# A nanobody against a peptidylprolyl isomerase

A tryptophan on a helix marks this site on the target, a eukaryotic peptidylprolyl isomerase. Aromatic side chains from nearby strands join it to form a pocket, with loops around the rim.

Target sequence: MGVTKTIIKEGSGEKPKPGQTVVIEYTGWLKDASKSDKKGNKFDSSVGRGDFEVKIGVGQVIRGWDEGVTQMRVGEKATLDISRLNSPGTDSMPSDFGYGARGFPGHIPANADLMFDVELKDLK

Starting nanobody: EVQLVESGGGVVQPGGSLRLSCAASGFTFGQDIMAWYRQAAGIERELIASINTVNNTFYVDSVKGRFTISRDNSENTMYLQMNSLRAEDTGLYYCARYSLVRVNTPYWGQGTLVTVSS

Modelled complex:
Amino acid sequence: MGVTKTIIKEGSGEKPKPGQTVVIEYTGWLKDASKSDKKGNKFDSSVGRGDFEVKIGVGQVIRGWDEGVTQMRVGEKATLDISRLNSPGTDSMPSDFGYGARGFPGHIPANADLMFDVELKDLK
Amino acid sequence: EVQLVESGGGVVQPGGSLRLSCAASGFTFGQDIMAWYRQAAGIERELIASINTVNNTFYVDSVKGRFTISRDNSENTMYLQMNSLRAEDTGLYYCARYSLVRVNTPYWGQGTLVTVSS
Repeated sequence: MGVTKTIIKEGSGEKPKPGQTVVIEYTGWLKDASKSDKKGNKFDSSVGRGDFEVKIGVGQVIRGWDEGVTQMRVGEKATLDISRLNSPGTDSMPSDFGYGARGFPGHIPANADLMFDVELKDLK
Repeated sequence: EVQLVESGGGVVQPGGSLRLSCAASGFTFGQDIMAWYRQAAGIERELIASINTVNNTFYVDSVKGRFTISRDNSENTMYLQMNSLRAEDTGLYYCARYSLVRVNTPYWGQGTLVTVSS
């Protein structure tokens, strides 16, 4: 519940520890259950724009990433299926912290479920 | 450090045009959603336009068809082309950066003033 990880390509390296900087390539779609891969409209991608770097497991990213990416090994590519229970903000979260019930105007609808493909390229 | 520096504001007559720029540094520009907000006197800052990392754009109804957001990732610069300006467009215009996956955004510039008056 919340986030489901499906491996696309196995990794062989270490898993990130909380507070470690991960180096990631990702693409994000709104979830569309009518699609065979559930990937609807693309709303975000790092592909071709430099790798994305962030401290993981410490609340600097949406909860579905903190939970999903910390289970990945370096070299792994996976799909994260993120429900709104693990998306940014809940209905009760202050507006400054989340996108839950508010979404992001024009880009993420309220209470959106999300699909991400994530490749964990490195740890720093 | 992250820096966003707005420029291109000024005084213009109704019906005129201005092009605002937002020069960005201290982050990988193409990895964030970029947005323009404006603040008129006595009013909260309002989102007016945004562009995401896959170049989808959003405009509020009051500016749609008149304003165009764009960006040049090679120059780390976002633009707002403002046409058919009205007195109601007067205000302080801020650029902002967000990440749709990071928390603790947005980061703001200091703003550039646009005055539309005859």

Structures and outcomes here are computed rather than measured, so read every effect on binding as a prediction. Numbering runs sequentially along each chain, without an antibody scheme. All edits are in the binder, and each variant is compared with the reference, the best design so far.

## Asparagine in place of Val101

Predicted affinity is lower with this CDR3 edit. Valine sits among the target's Tyr26, Phe52, Trp65 and Phe116 and shares a backbone hydrogen bond with Ile62. Asparagine hydrogen-bonds to target Tyr26 and Asp44 but loses Phe116 and Ile62. The new bonds probably do not repay the cost of burying an amide among aromatic rings.

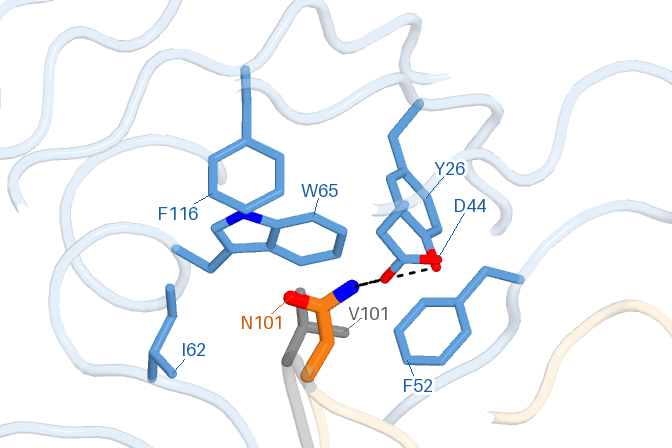
Asparagine (orange) in place of Val101 (gray), with target Tyr26, Asp44, Phe52 and Trp65 in blue. Each close-up shows one of several predicted models, with close polar atoms joined by dashes; the text counts only contacts that most of the models share.

## Isoleucine in place of Gln31, leucine in place of Val103

The pair is about level with the reference by the score. In CDR1, position 31 trades hydrogen bonds to the target backbone at Arg49, Gly50 and Asp51 for added packing against Ser46 and Phe52. In CDR3, leucine extends to target Ile62, while binder Tyr37 and Trp108 meet target Phe97. Gains and losses may cancel, and neither edit is kept.

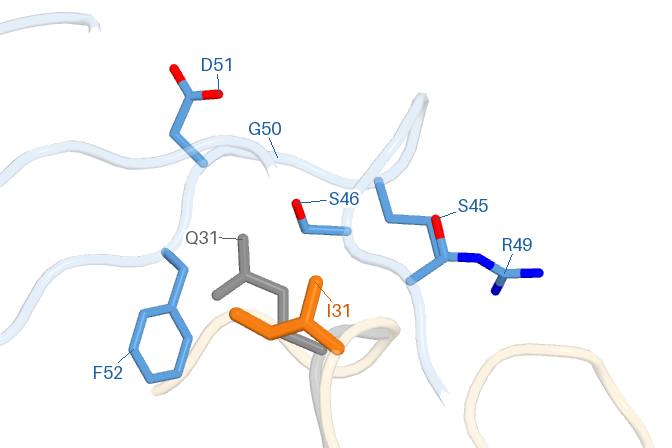
Isoleucine in place of Gln31, near target Ser46, Arg49 and Phe52.

## Aspartate in place of Ser50, valine in place of Tyr98

Predicted affinity hardly moves, and the reference stays. Aspartate in CDR2 preserves serine's hydrogen bond to target His107 and adds packing there and on Phe104. Valine in CDR3 still touches that phenylalanine, although binder Val54 loses target Phe43.

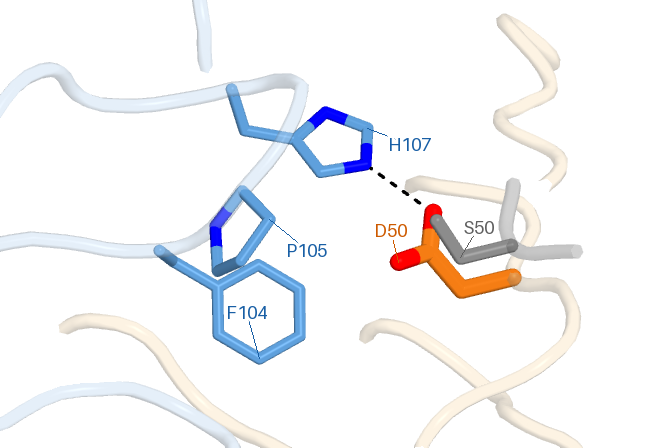
Aspartate in place of Ser50, beside target Phe104, Pro105 and His107.

## Phenylalanine in place of Val103

By the score, this variant roughly ties and is set aside. Like valine, the ring lies against target Gln60 and Val61, and it also reaches Ile62. The backbone hydrogen bond to target Gln60 persists with valine, leucine or phenylalanine, which may explain the tolerance.

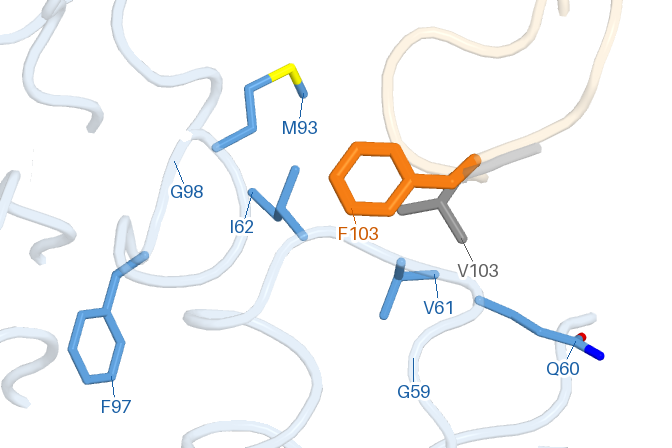
Phenylalanine in place of Val103, with target Gln60, Val61 and Ile62.

## Tryptophan in place of Ile33, glycine in place of Asn56

This variant is inferior by the score. Tryptophan in CDR1 retains isoleucine's contacts with target Phe104 and His107 and adds Phe43 and Ile108. Glycine in CDR2 loses a faint contact with target Lys42. Crowding by the indole or a looser loop could be responsible, but the effects cannot be separated.

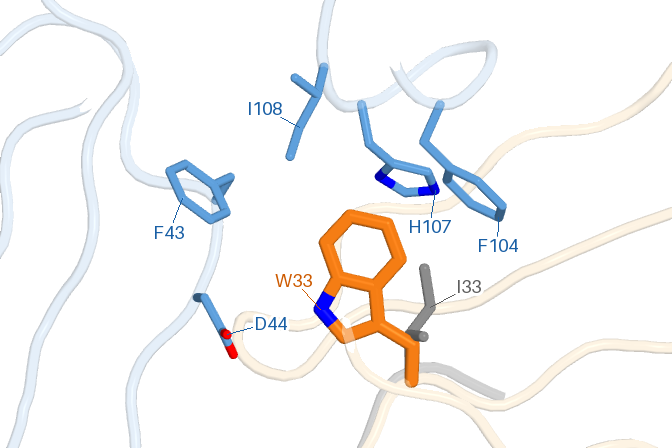
Tryptophan in place of Ile33, among target Phe43, Phe104, His107 and Ile108.

## Methionine in place of Ser99, tyrosine in place of Asn104

Together these CDR3 edits give lower predicted affinity. Ser99 only grazes target Phe52 and Tyr99, and binder Asn104 has no stable partner. The variant cannot be placed reliably on the target, so contacts do not explain the loss.

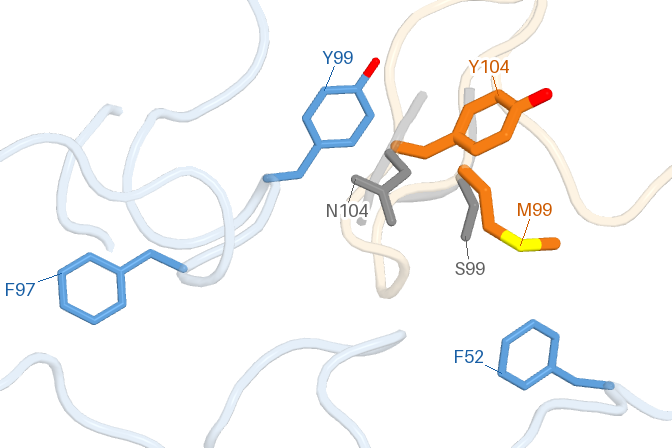
Methionine in place of Ser99 and tyrosine in place of Asn104, with target Phe52, Phe97 and Tyr99.

## Tyrosine in place of Arg102

Tyrosine is inferior by the score at this CDR3 position. Arginine lies against target Phe52 and hydrogen-bonds to the backbone of Glu53. A rigid ring may be unable to do both, though the variant's binding geometry is too uncertain to tell.

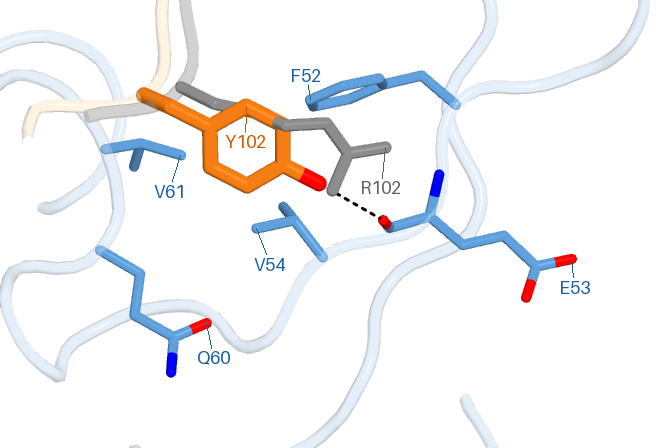
Tyrosine in place of Arg102, near target Phe52 and Glu53.

## Aspartate in place of Asn56, alanine in place of Ser99

Predicted affinity is far lower. The original residues make only glancing contacts, Asn56 with target Lys42 and His107, and Ser99 with target Phe52 and Tyr99. No dependable model of the new complex emerges. One or both residues may support the binder's loop shapes, but neither is tested alone.

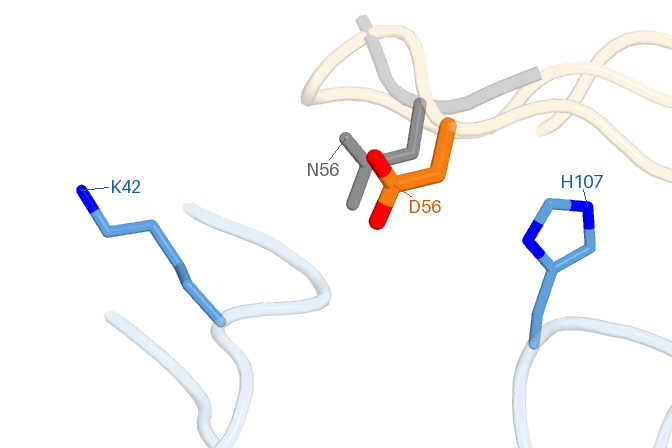
Aspartate in place of Asn56, with target Lys42 and His107.

## Tryptophan in place of Phe58, asparagine in place of Val101

By the score, the combination is inferior. Tryptophan in CDR2 covers target Pro105 and Gly106 as phenylalanine does. Asparagine again bonds to target Tyr26 and Asp44 while giving up Phe116 and Ile62. Since it is unfavorable alone, it is the likelier cause.

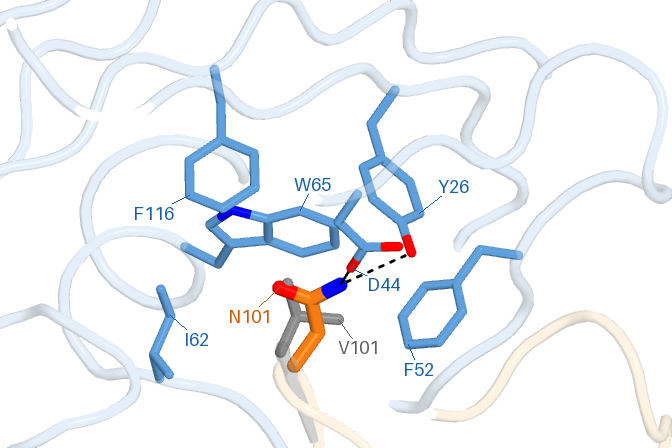
Asparagine in place of Val101, among target Tyr26, Asp44, Phe52 and Trp65.

## Glutamate in place of Asn55

This CDR2 edit leaves predicted affinity about the same and is not kept. Asparagine brushes target Arg49, whereas glutamate finds no lasting partner. A close approach between the positive charges of binder Arg71 and target Arg49 disappears, without evident benefit.

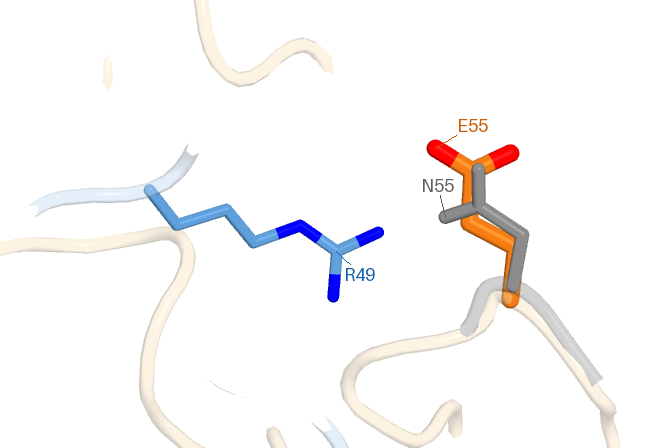
Glutamate in place of Asn55, with target Arg49.

## Phenylalanine in place of Pro106

Predicted affinity is higher, and this CDR3 variant becomes the reference. Proline has no consistent target contact, and phenylalanine merely skims target Asp96. Elsewhere, binder Gln31 shifts its packing from target Arg49 to Phe52, and binder Ile33 loses target Phe104. Direct contacts explain little, so replacing the constrained proline may instead let the loop settle differently.

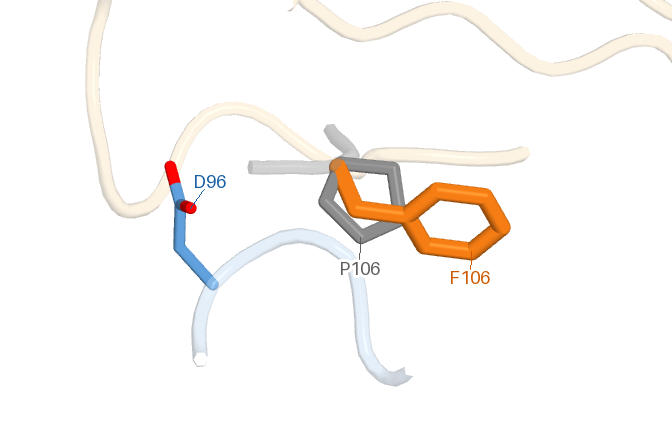
Phenylalanine in place of Pro106, near target Asp96.

## Asparagine in place of Thr28, leucine in place of Gln31

These CDR1 edits are jointly superior by the score, and both carry forward. Where threonine only approaches target Arg49, asparagine hydrogen-bonds to its backbone. Leucine gives up glutamine's bonds to the backbone of target Gly50 and Asp51 and nestles against Ser46, Arg49 and Phe52. Binder Leu100 also picks up target Phe104.

Isoleucine at 31 has the same partners in an earlier variant that only ties. Nonpolar packing may pay off when a neighbor supplies a hydrogen bond to this target loop, but neither edit can be credited alone.

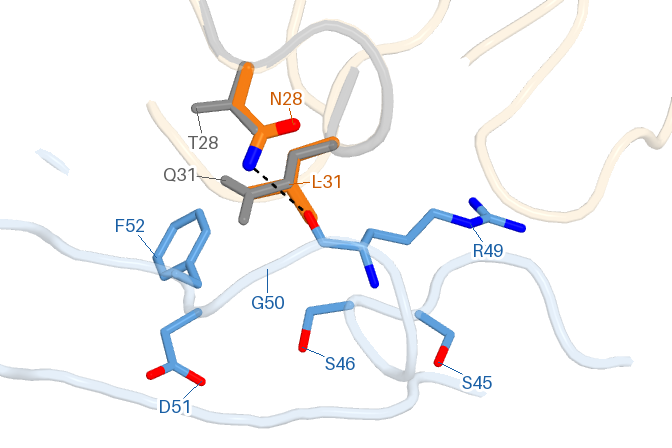
Leucine in place of Gln31 and asparagine in place of Thr28, with target Ser46, Arg49 and Phe52.

## Tyrosine in place of Val54, histidine in place of Asn104

The variant is far inferior by the score. Val54 in CDR2 fits along the target from Lys42 to Ser45. Tyrosine reaches target Arg49 and bonds to Ser45, but leaves Phe43. Nearby, binder Asn52 loses its hydrogen bonds to target Phe43 and His107, and binder Thr53 loses its bond to target Ser45 while gaining one to Arg49. Position 104 stays clear of the target, so disruption of CDR2 by the ring is plausible, though unproven.

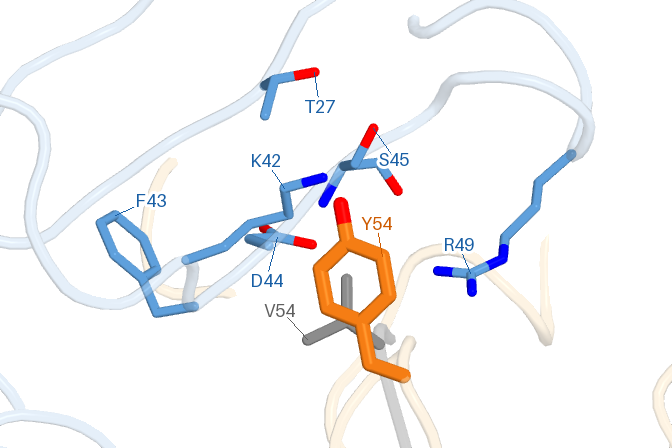
Tyrosine in place of Val54, beside target Lys42, Phe43, Asp44, Ser45 and Arg49.

## Threonine in place of Ile33, histidine in place of Thr105

With both edits, predicted affinity is higher, making this the new reference. Threonine hardly reaches target His107, which isoleucine presses against, and binder Leu100 now contacts that ring. Neither residue at CDR3 position 105 holds a target contact. The smaller side chain at 33 may make room for Leu100, although an indirect contribution from binder His105 remains possible.

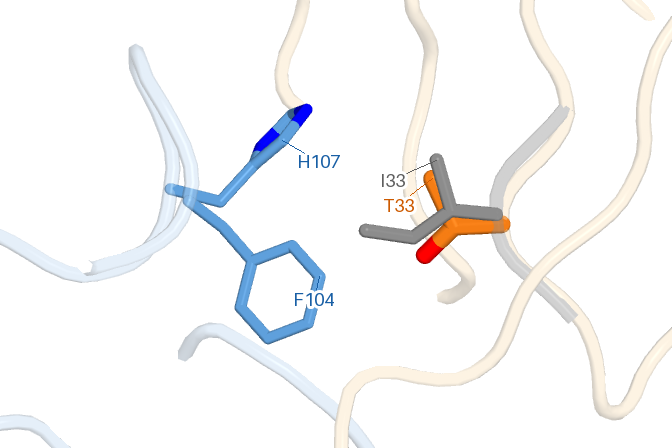
Threonine in place of Ile33, with target Phe104 and His107.

## Tryptophan in place of Val54, asparagine in place of Val101

Here predicted affinity is much lower. The edits replace the valine beside target Lys42 to Ser45 and the valine in the aromatic pocket, and the resulting contacts cannot be modeled with confidence. The drop exceeds that for asparagine alone on an earlier reference, suggesting an added cost from bulk at 54.

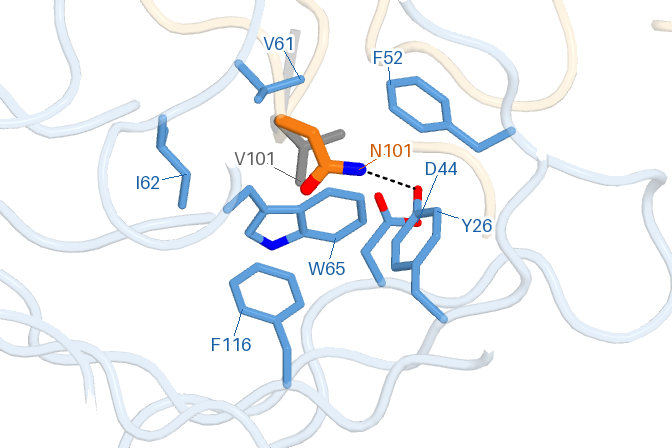
Asparagine in place of Val101, with target Tyr26, Phe52, Trp65 and Phe116.

## Glutamine in place of Tyr98, tryptophan in place of Val101

By the score, this CDR3 pair is far inferior. Glutamine still meets target Phe104. Tryptophan keeps the backbone bond to target Ile62, bonds to Asp44 and reaches Phe43, Pro88 and Leu114, but loses Phe52 and Trp65. Binder Leu100 also leaves target His107. The indole may be too large to sit as valine does, though losing the ring at 98 could contribute.

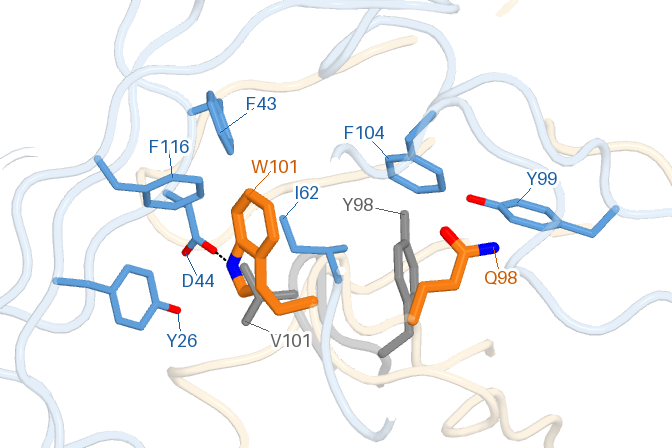
Tryptophan in place of Val101 and glutamine in place of Tyr98, with target Tyr26, Asp44, Ile62 and Phe104.

## The final design

The best design carries Asn28, Leu31, Thr33, His105 and Phe106. Its predicted affinity is far higher than that of the start, and its interface is modeled with confidence.

Final sequence: EVQLVESGGGVVQPGGSLRLSCAASGFNFGLDTMAWYRQAAGIERELIASINTVNNTFYVDSVKGRFTISRDNSENTMYLQMNSLRAEDTGLYYCARYSLVRVNHFYWGQGTLVTVSS

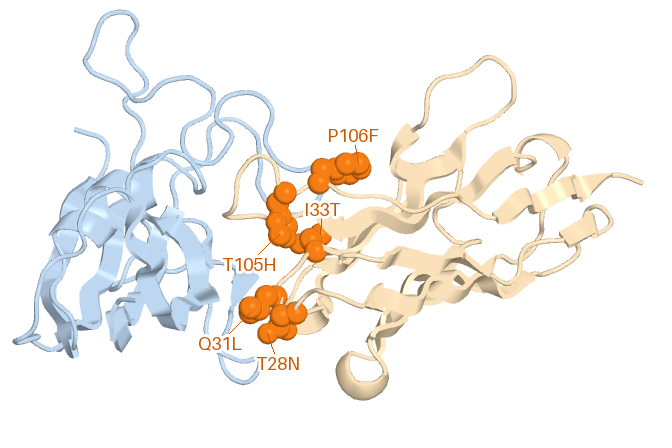
The final complex, with the target pale blue, the binder pale orange and side chains that differ from the start as orange spheres.

## What this target wants

The predictions favor a compact, nonpolar valine at binder position 101, facing target Trp65 and its aromatic neighbors. The flanking CDR3 residues supply hydrophobic packing through Leu100, packing and a hydrogen bond through Arg102, and a backbone bond at 103, where larger nonpolar side chains are tolerated.

At the rim, the favored CDR2 keeps a small Val54 among hydrogen-bonding Ser50, Asn52 and Thr53, while binder Phe58 and Tyr98 cover the target loop from Phe104 to Gly106. Binder Asn28 with Leu31 suits the surface around target Arg49. The models also prefer binder Phe106, and Thr33 together with His105, despite little direct contact.

They disfavor asparagine at 101 and tyrosine at 102. On evidence from paired edits, they also caution against large rings at 33, 54 and 101, and against assuming that 56, 99 and 104 are free to change because they make little contact with the target.